Side-chain swaps in an antibody Fv modelled against a Streptomyces heavy metal-binding domain-containing protein

The target was a heavy metal-binding domain-containing protein from Streptomyces, possibly a single domain of it.

Target sequence: MDLYTTDAIPVPGGPPIREAWLVAELHPRSDEGAVSALKMRAAAEGADAVIGLRIAMSESEGAKGFGRSFLAYGTAVKRSRG

Starting Fv, numbered sequentially along each chain: VH: QVQLQESGPGLVKPSETLSLTCTVSGGSITGSSTGWGWIRQPPGKGLEWIGSIVRKDVTYYNPSLKSRVTISVDTSKNQFSLKMNSMTAADTAVYYCARERIELGRSIISSHYRYALYWGQGTLVTVSS VL: QSALTQPPSVSGAPGQRVAISCTGSSADFGEGIDFHWYQQLPRTAPKLLIYGNNKRPSGVPDRFSGSQSGTSASLVITGLQPEDEADYFCQSNDDYDLSAVFGTGTKVTVL

Here is the predicted structure of the unmutated complex.
């Protein structure tokens, strides 16, 4: 599963994109966890790649100080051959 | 019905690499909402998840094992495989392959979950000097 | 490393009710995560018994039921039968790294 921050697949060639949809995952403790969850959701939904990947962070209160929540989101895409 | 069959050596020497293959019949290994997993059970003990693979290239491994585990898919043979390096006596177990269902929450803050829908019969792997 | 703790054994007479707990920590598992249960008959592979806390696959009798509260789950067997003598494992996913985590297992004995 290739992840890209660009708004298109930056490598030319390959089958054209047939489908595209929003994918997003919120993770309470890590950016790695948010990206990992995003990859699993996109893969399970049949995506070939994610473009326009962004990570947002918010602060929240926790029992041992502040915690951070991480939102990973982007556009899942499926090519003609899957 | 989907059926899974483990194959590979029943005996492995310490420090060597285990290679197991799971052959899937009655269904395609390629599909959405499906993962392919390896689970082991030492004799008389509980179940330990080793790792899973989704869409042939998205892998998740047990953190305690991930440095020595590789899971891969061969779509042409309808198989997936486990490779585990540096085997020790503690790795003696029955090894199961499984077809996993992936359920995604309706909310972006919902938990992700996978569960083993179909299991192979298991194969005993003994690590002996 | 995440853990799900189950009692080592429970027992009941035929026709009785038994319950099996499965307990995790909130540090390892998020709120409202789902639990799954497997039955392992002697000398056989595990089989899926309950998924998504309380759903039964086709062929699983309705005397098996599951529930979830926070980071804990319960499997209940009513009308206990001799063929229910088996090992039972809960399973969930670690919220941090998405690992699958099995419970410690419970042997059910039918008296």
């Amino acid at each position: 599963m290739d992840l890209y921050t660009t708004d298109a697949i930056p490598v030319p060639g390959g089958p054209p994109i047939r489908e595209a949809w929003l994918v997003a995952e919120l993770h309470p403790r890590s950016d790695e966890g948010a990206v990992s969850a995003l990859k699993m959701r996109a893969a399970a939904e049949g995506a070939d790649a994610v473009i326009g990947l962004r990570i947002a962070m918010s602060e929240s209160e926790g029992a041992k100080g502040f915690g951070r929540s991480f939102l990973a989101y982007g556009t899942a895409v499926k090519r003609s051959r899957g | 019905q989907v059926q899974l069959q483990e194959s590979g050596p029943g005996l492995v020497k310490p420090s060597e690499t285990l290679s197991l293959t799971c052959t899937v019949s009655g269904g395609s290994i390629t599909g959405s909402s499906t993962g392919w997993g390896w689970i082991r059970q030492p004799p008389g003990k509980g179940l330990e998840w080793i790792g899973s693979i989704v869409r042939k290239d998205v892998t998740y491994y047990n953190p305690s094992l991930k440095s020595r585990v590789t899971i891969s898919v061969d779509t042409s043979k309808n198989q997936f495989s486990l490779k585990m390096n540096s085997m020790t006596a503690a790795d003696t177990a029955v090894y199961y392959c499984a077809r996993e269902r992936i359920e995604l929450g309706r909310s972006i803050i919902s938990s992700h979950y996978r569960y083993a829908l179909y299991w192979g019969q298991g194969t005993l792997v003994t690590v002996s000097s | 490393q995440s853990a799900l703790t189950q009692p080592p054994s429970v027992s009941g007479a035929p026709g009785q009710r038994v319950a099996i707990s499965c307990t995790g920590s909130s540090a390892d598992f998020g709120e409202g995560i789902d639990f799954h249960w497997y039955q392992q008959l002697p000398r056989t592979a595990p089989k899926l018994l309950i998924y998504g806390n309380n759903k039964r696959p086709s062929g699983v009798p309705d005397r098996f039921s599951g529930s979830q509260s926070g980071t804990s789950a319960s499997l209940v067997i009513t009308g206990l039968q001799p063929e229910d003598e088996a090992d039972y494992f809960c399973q969930s996913n670690d919220d941090y790294d998405l690992s699958a985590v099995f419970g410690t297992g419970t042997k059910v004995t039918v008296l």

None of these antibodies was made or assayed, and all structures and effects on binding are computed predictions.

Step 1 combined VH p.Ser32Gly in CDR-H1 with VH p.Asp57Gly in CDR-H2. Ser32 had grazed target Ala44, and Asp57 had hydrogen-bonded to the backbone of target Met1. Predicted affinity fell, so the starting design remained the template for further swaps. The variant could not be placed confidently on the target. The glycines may have loosened the loops, but their effects could not be separated.

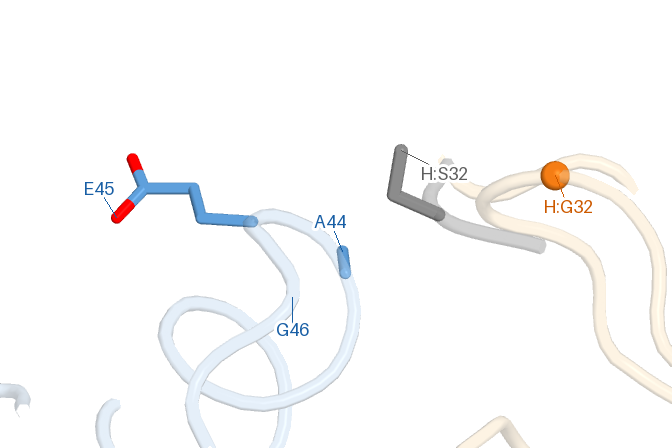
VH p.Ser32Gly near target Ala44, Glu45 and Gly46, with the old side chain in gray, the new one in orange and target residues in blue. The close-ups each come from a single predicted structure, whose polar contacts are dashed; the text goes by what most predictions agree on, which may be fewer bonds.

Step 2 paired VH p.Ser33Asn in CDR-H1 with VH p.Ile108Ser in CDR-H3. Ser33 had shared a backbone hydrogen bond with target Ala44, while Ile108 had rested on target Ala24 and bonded backbone to backbone with target Leu26. The variant was predicted to bind more tightly and became the template. Asn33 kept the Ala44 bond, and Ser108 only brushed target Glu25 and Leu26. VH Val54 gained contact with target Ala44, VH Arg55 bonded to the backbone of target Ala47, and the VH Arg106 backbone bonded to target Arg41, although VL Leu98 left target Ala37. The loops may have settled more favorably, though neither swap could be credited alone.

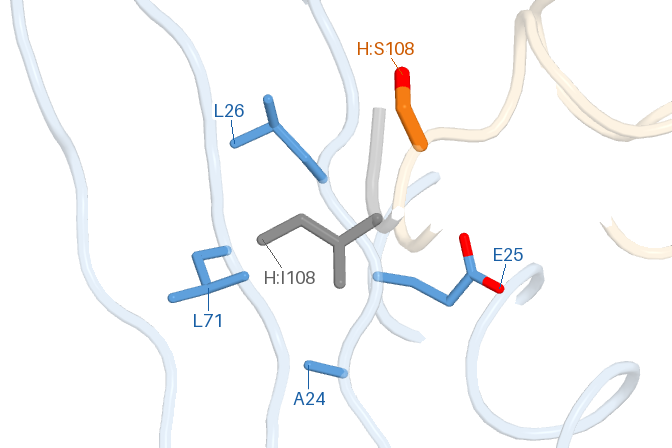
VH p.Ile108Ser near target Ala24, Glu25, Leu26 and Leu71.

Step 3 introduced VH p.Arg55Gly in CDR-H2. The arginine had lain against target Ala43 and Gly46, bonded to the backbone of Gly46 and Ala47, and formed a salt bridge with Asp48. The modelled interaction got stronger, and the swap joined the template. Gly55 made only faint contact with target Ala43, so the contacts did not explain the gain. An exposed salt bridge may barely repay the cost of shedding water and immobilizing a long side chain, and glycine may have suited the loop's turn.

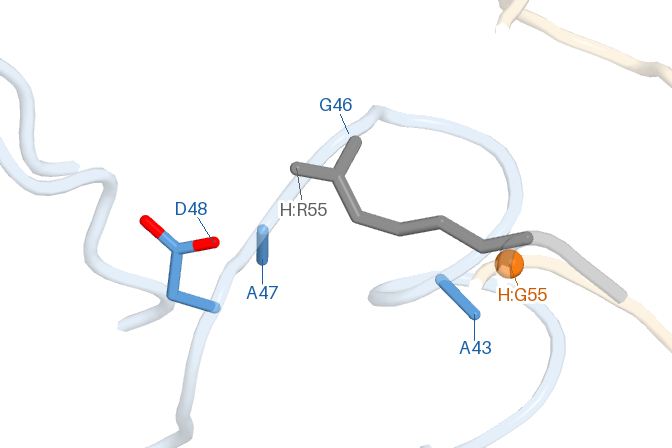
VH p.Arg55Gly near target Ala43, Gly46, Ala47 and Asp48.

In step 4, VH p.Leu104Ser replaced a CDR-H3 leucine that lay against target Arg41. Predicted affinity fell sharply, and the swap was dropped. Ser104 scarcely reached Arg41, VH Arg106 lost its bond to that residue, and VH Ser107 lost its hold on target Ala24. New contacts with target Ala37 and Met40 did not compensate. Leucine's fit against the hydrocarbon stem of Arg41 probably positioned the rest of the loop.

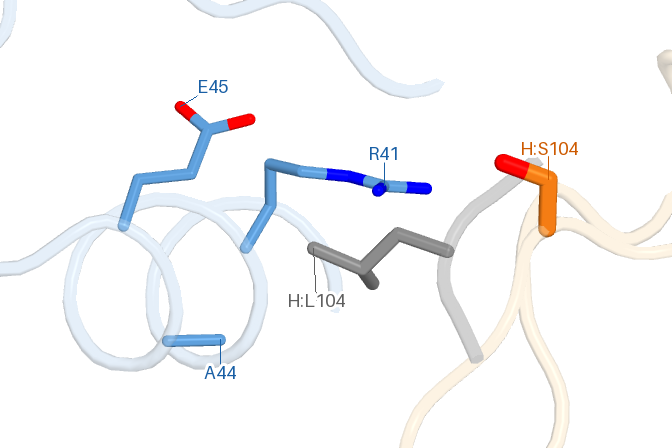
VH p.Leu104Ser near target Arg41, Ala44 and Glu45.

Step 5 tried VH p.Ile109Leu, also in CDR-H3. The isoleucine had paired its backbone with target Leu26 and leaned on target His27. This design was predicted to bind more weakly and was set aside. Leu109 met target Ala37 instead, and VL Tyr96 lost its packing on target His27 and Gly33 and its bond to Ser30. Isoleucine's branch near the backbone favors an extended chain, which may have supported the pairing with the target strand.

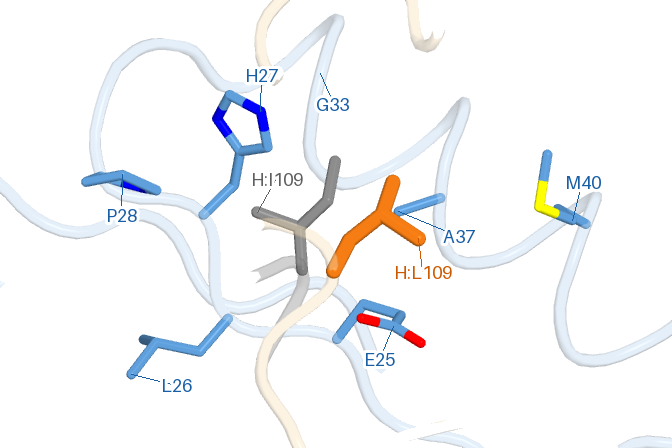
VH p.Ile109Leu near target Glu25 to Pro28, Gly33, Ala37 and Met40.

Step 6 brought together VH p.Asn33Trp and VH p.Asp57Val, whose original residues had bonded to the backbone of target Ala44 and Met1, respectively. The modelled interaction became much weaker, and neither swap was kept. Trp33 retained its bond and covered target Ala44 and Glu45, while Val57 touched target Met1 without bonding. The pose shifted, and VH Gly105, Arg106 and Ser107 lost their bonds to target Arg41 and Ala24. Added bulk may have displaced CDR-H3, but either swap could have contributed.

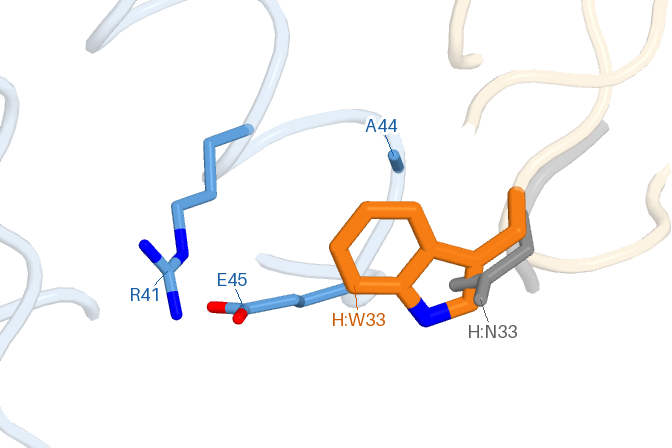
VH p.Asn33Trp near target Arg41, Ala44 and Glu45.

Step 7 made VH p.Ser32Tyr, at a serine that only skimmed target Ala44. Predicted affinity was essentially unchanged, and the template kept serine. The tyrosine spread over target Glu45 and Gly46 and hydrogen-bonded to Lys78. There was evidently room for a ring, but these probably peripheral contacts added little.

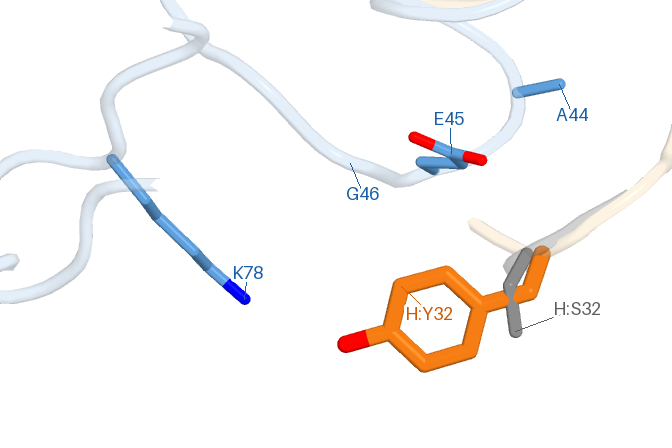
VH p.Ser32Tyr near target Ala44, Glu45, Gly46 and Lys78.

In step 8, VH p.Tyr60Gln removed a CDR-H2 ring that had packed against target Met40 and bonded to the backbone of target Ser36. The modelled interaction stayed about as strong, and the swap was not adopted. Gln60 hardly touched Met40, but VH Val58 moved onto it from target Met1, and the backbones of VH Ser108 and Ile109 bonded to target Glu25. These adjustments may have offset the missing ring.

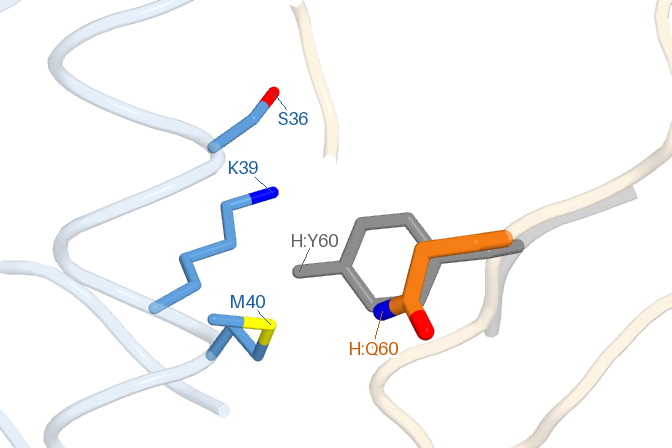
VH p.Tyr60Gln near target Ser36, Lys39 and Met40.

Step 9 examined VL p.Leu98Asp in CDR-L3, where leucine sat against target Met40. The variant was predicted to bind far more weakly and was discarded. Asp98 still touched Met40, but VH Ser107 and Ile109 lost their backbone pairing with target Leu26, and VH Arg106 released target Arg41. New VL backbone bonds to target Arg29 did not make up the difference. Placing a carboxylate against nonpolar methionine was probably costly.

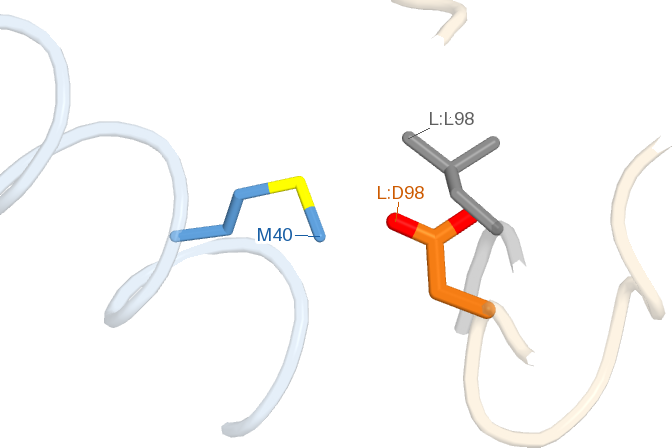
VL p.Leu98Asp near target Met40.

Step 10 combined VH p.Gly31Glu in CDR-H1 with VL p.Tyr96Ile in CDR-L3. Gly31 had just reached target Ala44. Tyr96 had packed against target His27, Ser30 and Gly33 and hydrogen-bonded to His27 and Ser30. Predicted affinity declined, leaving the template as it was. Glu31 found no stable partner, and Ile96 kept only its backbone bond to target His27. Losing the ring and hydroxyl was a plausible cause, although the glutamate's role was not isolated.

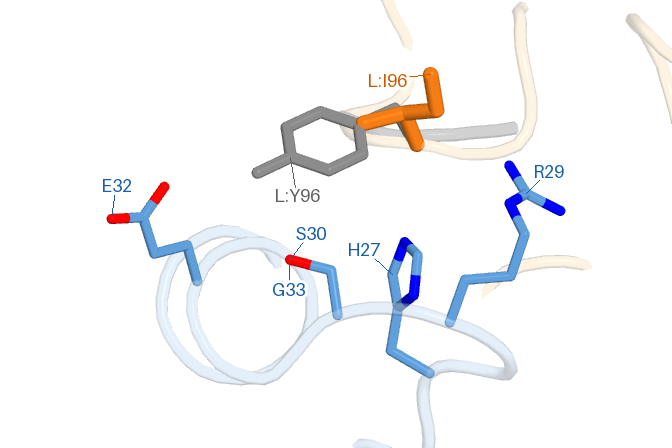
VL p.Tyr96Ile near target His27, Arg29, Ser30, Glu32 and Gly33.

Step 11 paired VH p.Ser32Thr, at the light contact with target Ala44, with VH p.Leu104Thr, at the leucine resting on target Arg41. The modelled interaction weakened greatly, and both were dropped. Thr32 grazed target Ala44 and Glu45. Thr104 still touched Arg41, but VH Gly105, Arg106 and Ser107 lost their bonds to target Arg41 and Ala24. The resemblance to step 4 suggested, without proving, that position 104 was responsible.

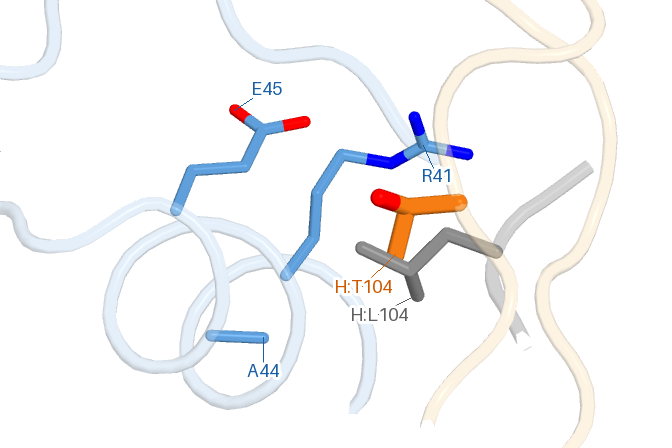
VH p.Leu104Thr near target Arg41, Ala44 and Glu45.

Step 12 introduced VH p.Ser108Ala, where serine lightly touched target Glu25 and Leu26. Predicted affinity fell, so serine stayed. Ala108 packed against target Ala24 and Glu25 and paired with the Leu26 backbone, much as the original isoleucine had. Meanwhile, VH Ser107 lost target Ala24 and VH Arg106 lost target Arg41. A nonpolar residue at 108 seemed to take its neighbor's place on the strand, leaving the loop less well aligned.

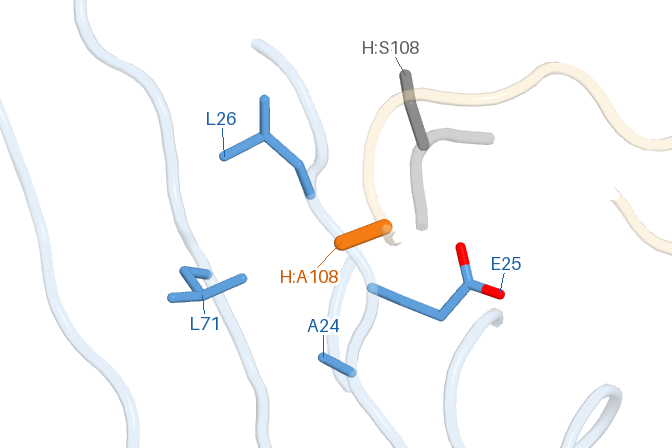
VH p.Ser108Ala near target Ala24, Glu25, Leu26 and Leu71.

Step 13 joined VH p.Asp57Thr with VH p.Tyr60Trp. Asp57 had bonded to the backbone of target Met1, while Tyr60 had bonded to that of target Ser36 and rested on Met40. Much weaker binding was predicted, and the template was retained. Thr57 preserved its bond, Trp60 kept only the Met40 packing, and VL Tyr96 left target Gly33. The lost Ser36 bond seemed an insufficient explanation, since Gln60 also lacked it. The larger ring or the missing charge at 57 may have mattered.

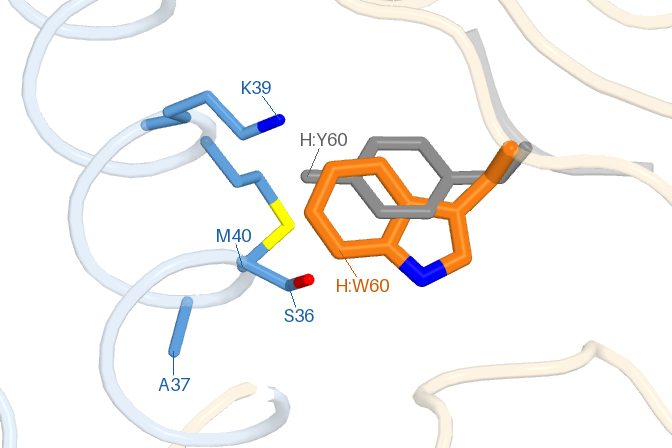
VH p.Tyr60Trp near target Ser36, Ala37, Lys39 and Met40.

In step 14, VH p.Ile102Val shortened a CDR-H3 residue in marginal contact with target Met40 and Ala44. The modelled interaction got weaker, and isoleucine was kept. Val102 packed against Met40, but VH Val58 lost target Met1 and VL Tyr96 lost target Gly33. The contacts gave no clear cause, though isoleucine may have supported the surrounding loops.

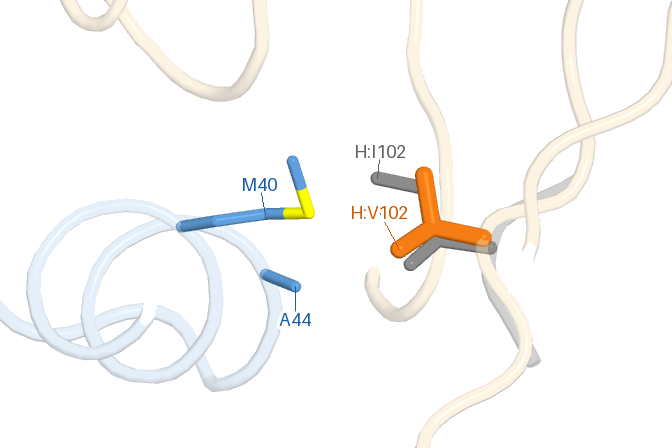
VH p.Ile102Val near target Met40 and Ala44.

Step 15 made VH p.Val58Asp in CDR-H2, where valine nestled among target Met1, Lys39 and Ala43. Predicted affinity dropped steeply, and the swap was not carried forward. No reliable pose emerged. Despite the lysine's charge, this patch probably offered mainly nonpolar surface, ill suited to a carboxylate.

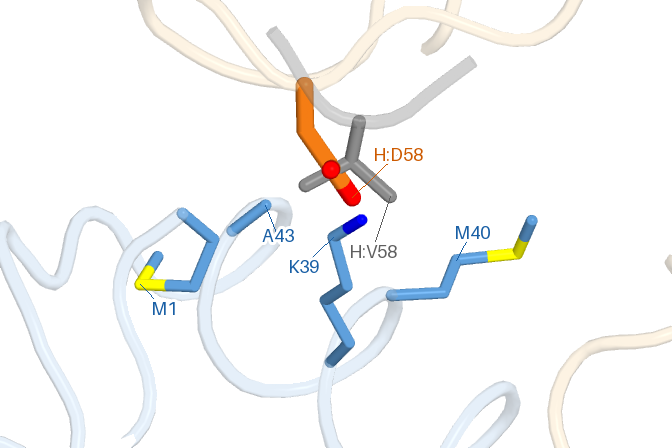
VH p.Val58Asp near target Met1, Lys39, Met40 and Ala43.

Step 16 tried VH p.Leu104Tyr at the leucine lying on target Arg41. This variant was predicted to bind far more weakly, and the template stood. Tyr104 touched Arg41, yet VH Gly105, Arg106 and Ser107 again lost their bonds to target Arg41 and Ala24. Since smaller and larger replacements both disturbed the loop, leucine's particular shape and nonpolar character appeared to matter.

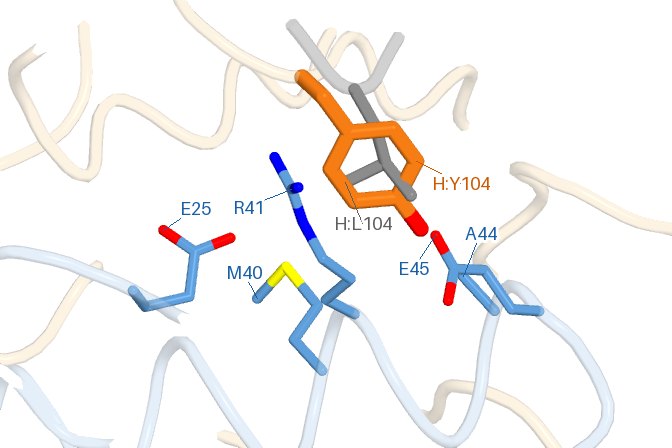
VH p.Leu104Tyr near target Glu25, Met40, Arg41, Ala44 and Glu45.

The best design was the template from step 3, carrying VH p.Ser33Asn, p.Arg55Gly and p.Ile108Ser. It was predicted to bind far more tightly than the starting Fv, with a confidently modelled interface.

Final Fv: VH: QVQLQESGPGLVKPSETLSLTCTVSGGSITGSNTGWGWIRQPPGKGLEWIGSIVGKDVTYYNPSLKSRVTISVDTSKNQFSLKMNSMTAADTAVYYCARERIELGRSSISSHYRYALYWGQGTLVTVSS VL: QSALTQPPSVSGAPGQRVAISCTGSSADFGEGIDFHWYQQLPRTAPKLLIYGNNKRPSGVPDRFSGSQSGTSASLVITGLQPEDEADYFCQSNDDYDLSAVFGTGTKVTVL

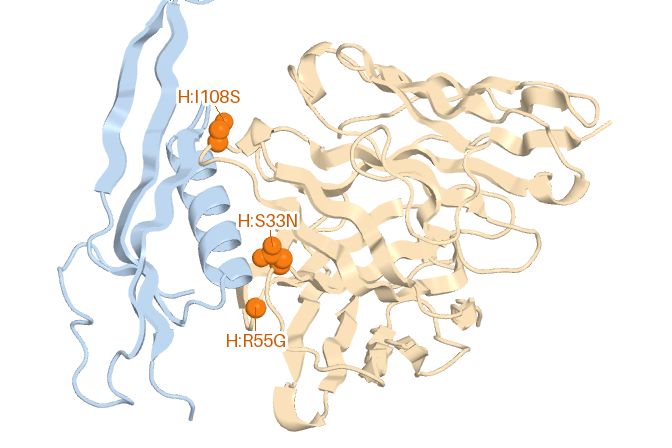
The final complex, with the target in pale blue, the Fv in pale orange and side chains that differ from the start as orange spheres.

Overall, the predictions favored a CDR-H3 that bridged the target's helix and strand. This meant leucine at VH 104, with the backbones of VH Gly105 and Arg106 bonded to target Arg41, and VH Ser107 and Ile109 paired with target Leu26. Serine was preferred at VH 108 and isoleucine at VH 102, while VH His112 bonded to target Glu25. The helix favored aliphatic side chains at VH 58 and VL 98, against target Ala43 and Met40. VL Tyr96 covered target His27, Ser30 and Gly33, and VL Asp95 formed a salt bridge with target Arg29. Glycine was preferred to arginine at VH 55, while VH 32 tolerated tyrosine and VH 60 tolerated glutamine.

The predictions argued against charge on the helix's nonpolar patches and against reshaping VH 102, 104 or 109. Less certainly, because those swaps came in pairs, they disfavored tryptophan at VH 33 or 60 and replacement of VH Asp57 or VL Tyr96. New contacts generally counted for less than preserving the CDR-H3 hydrogen bonds.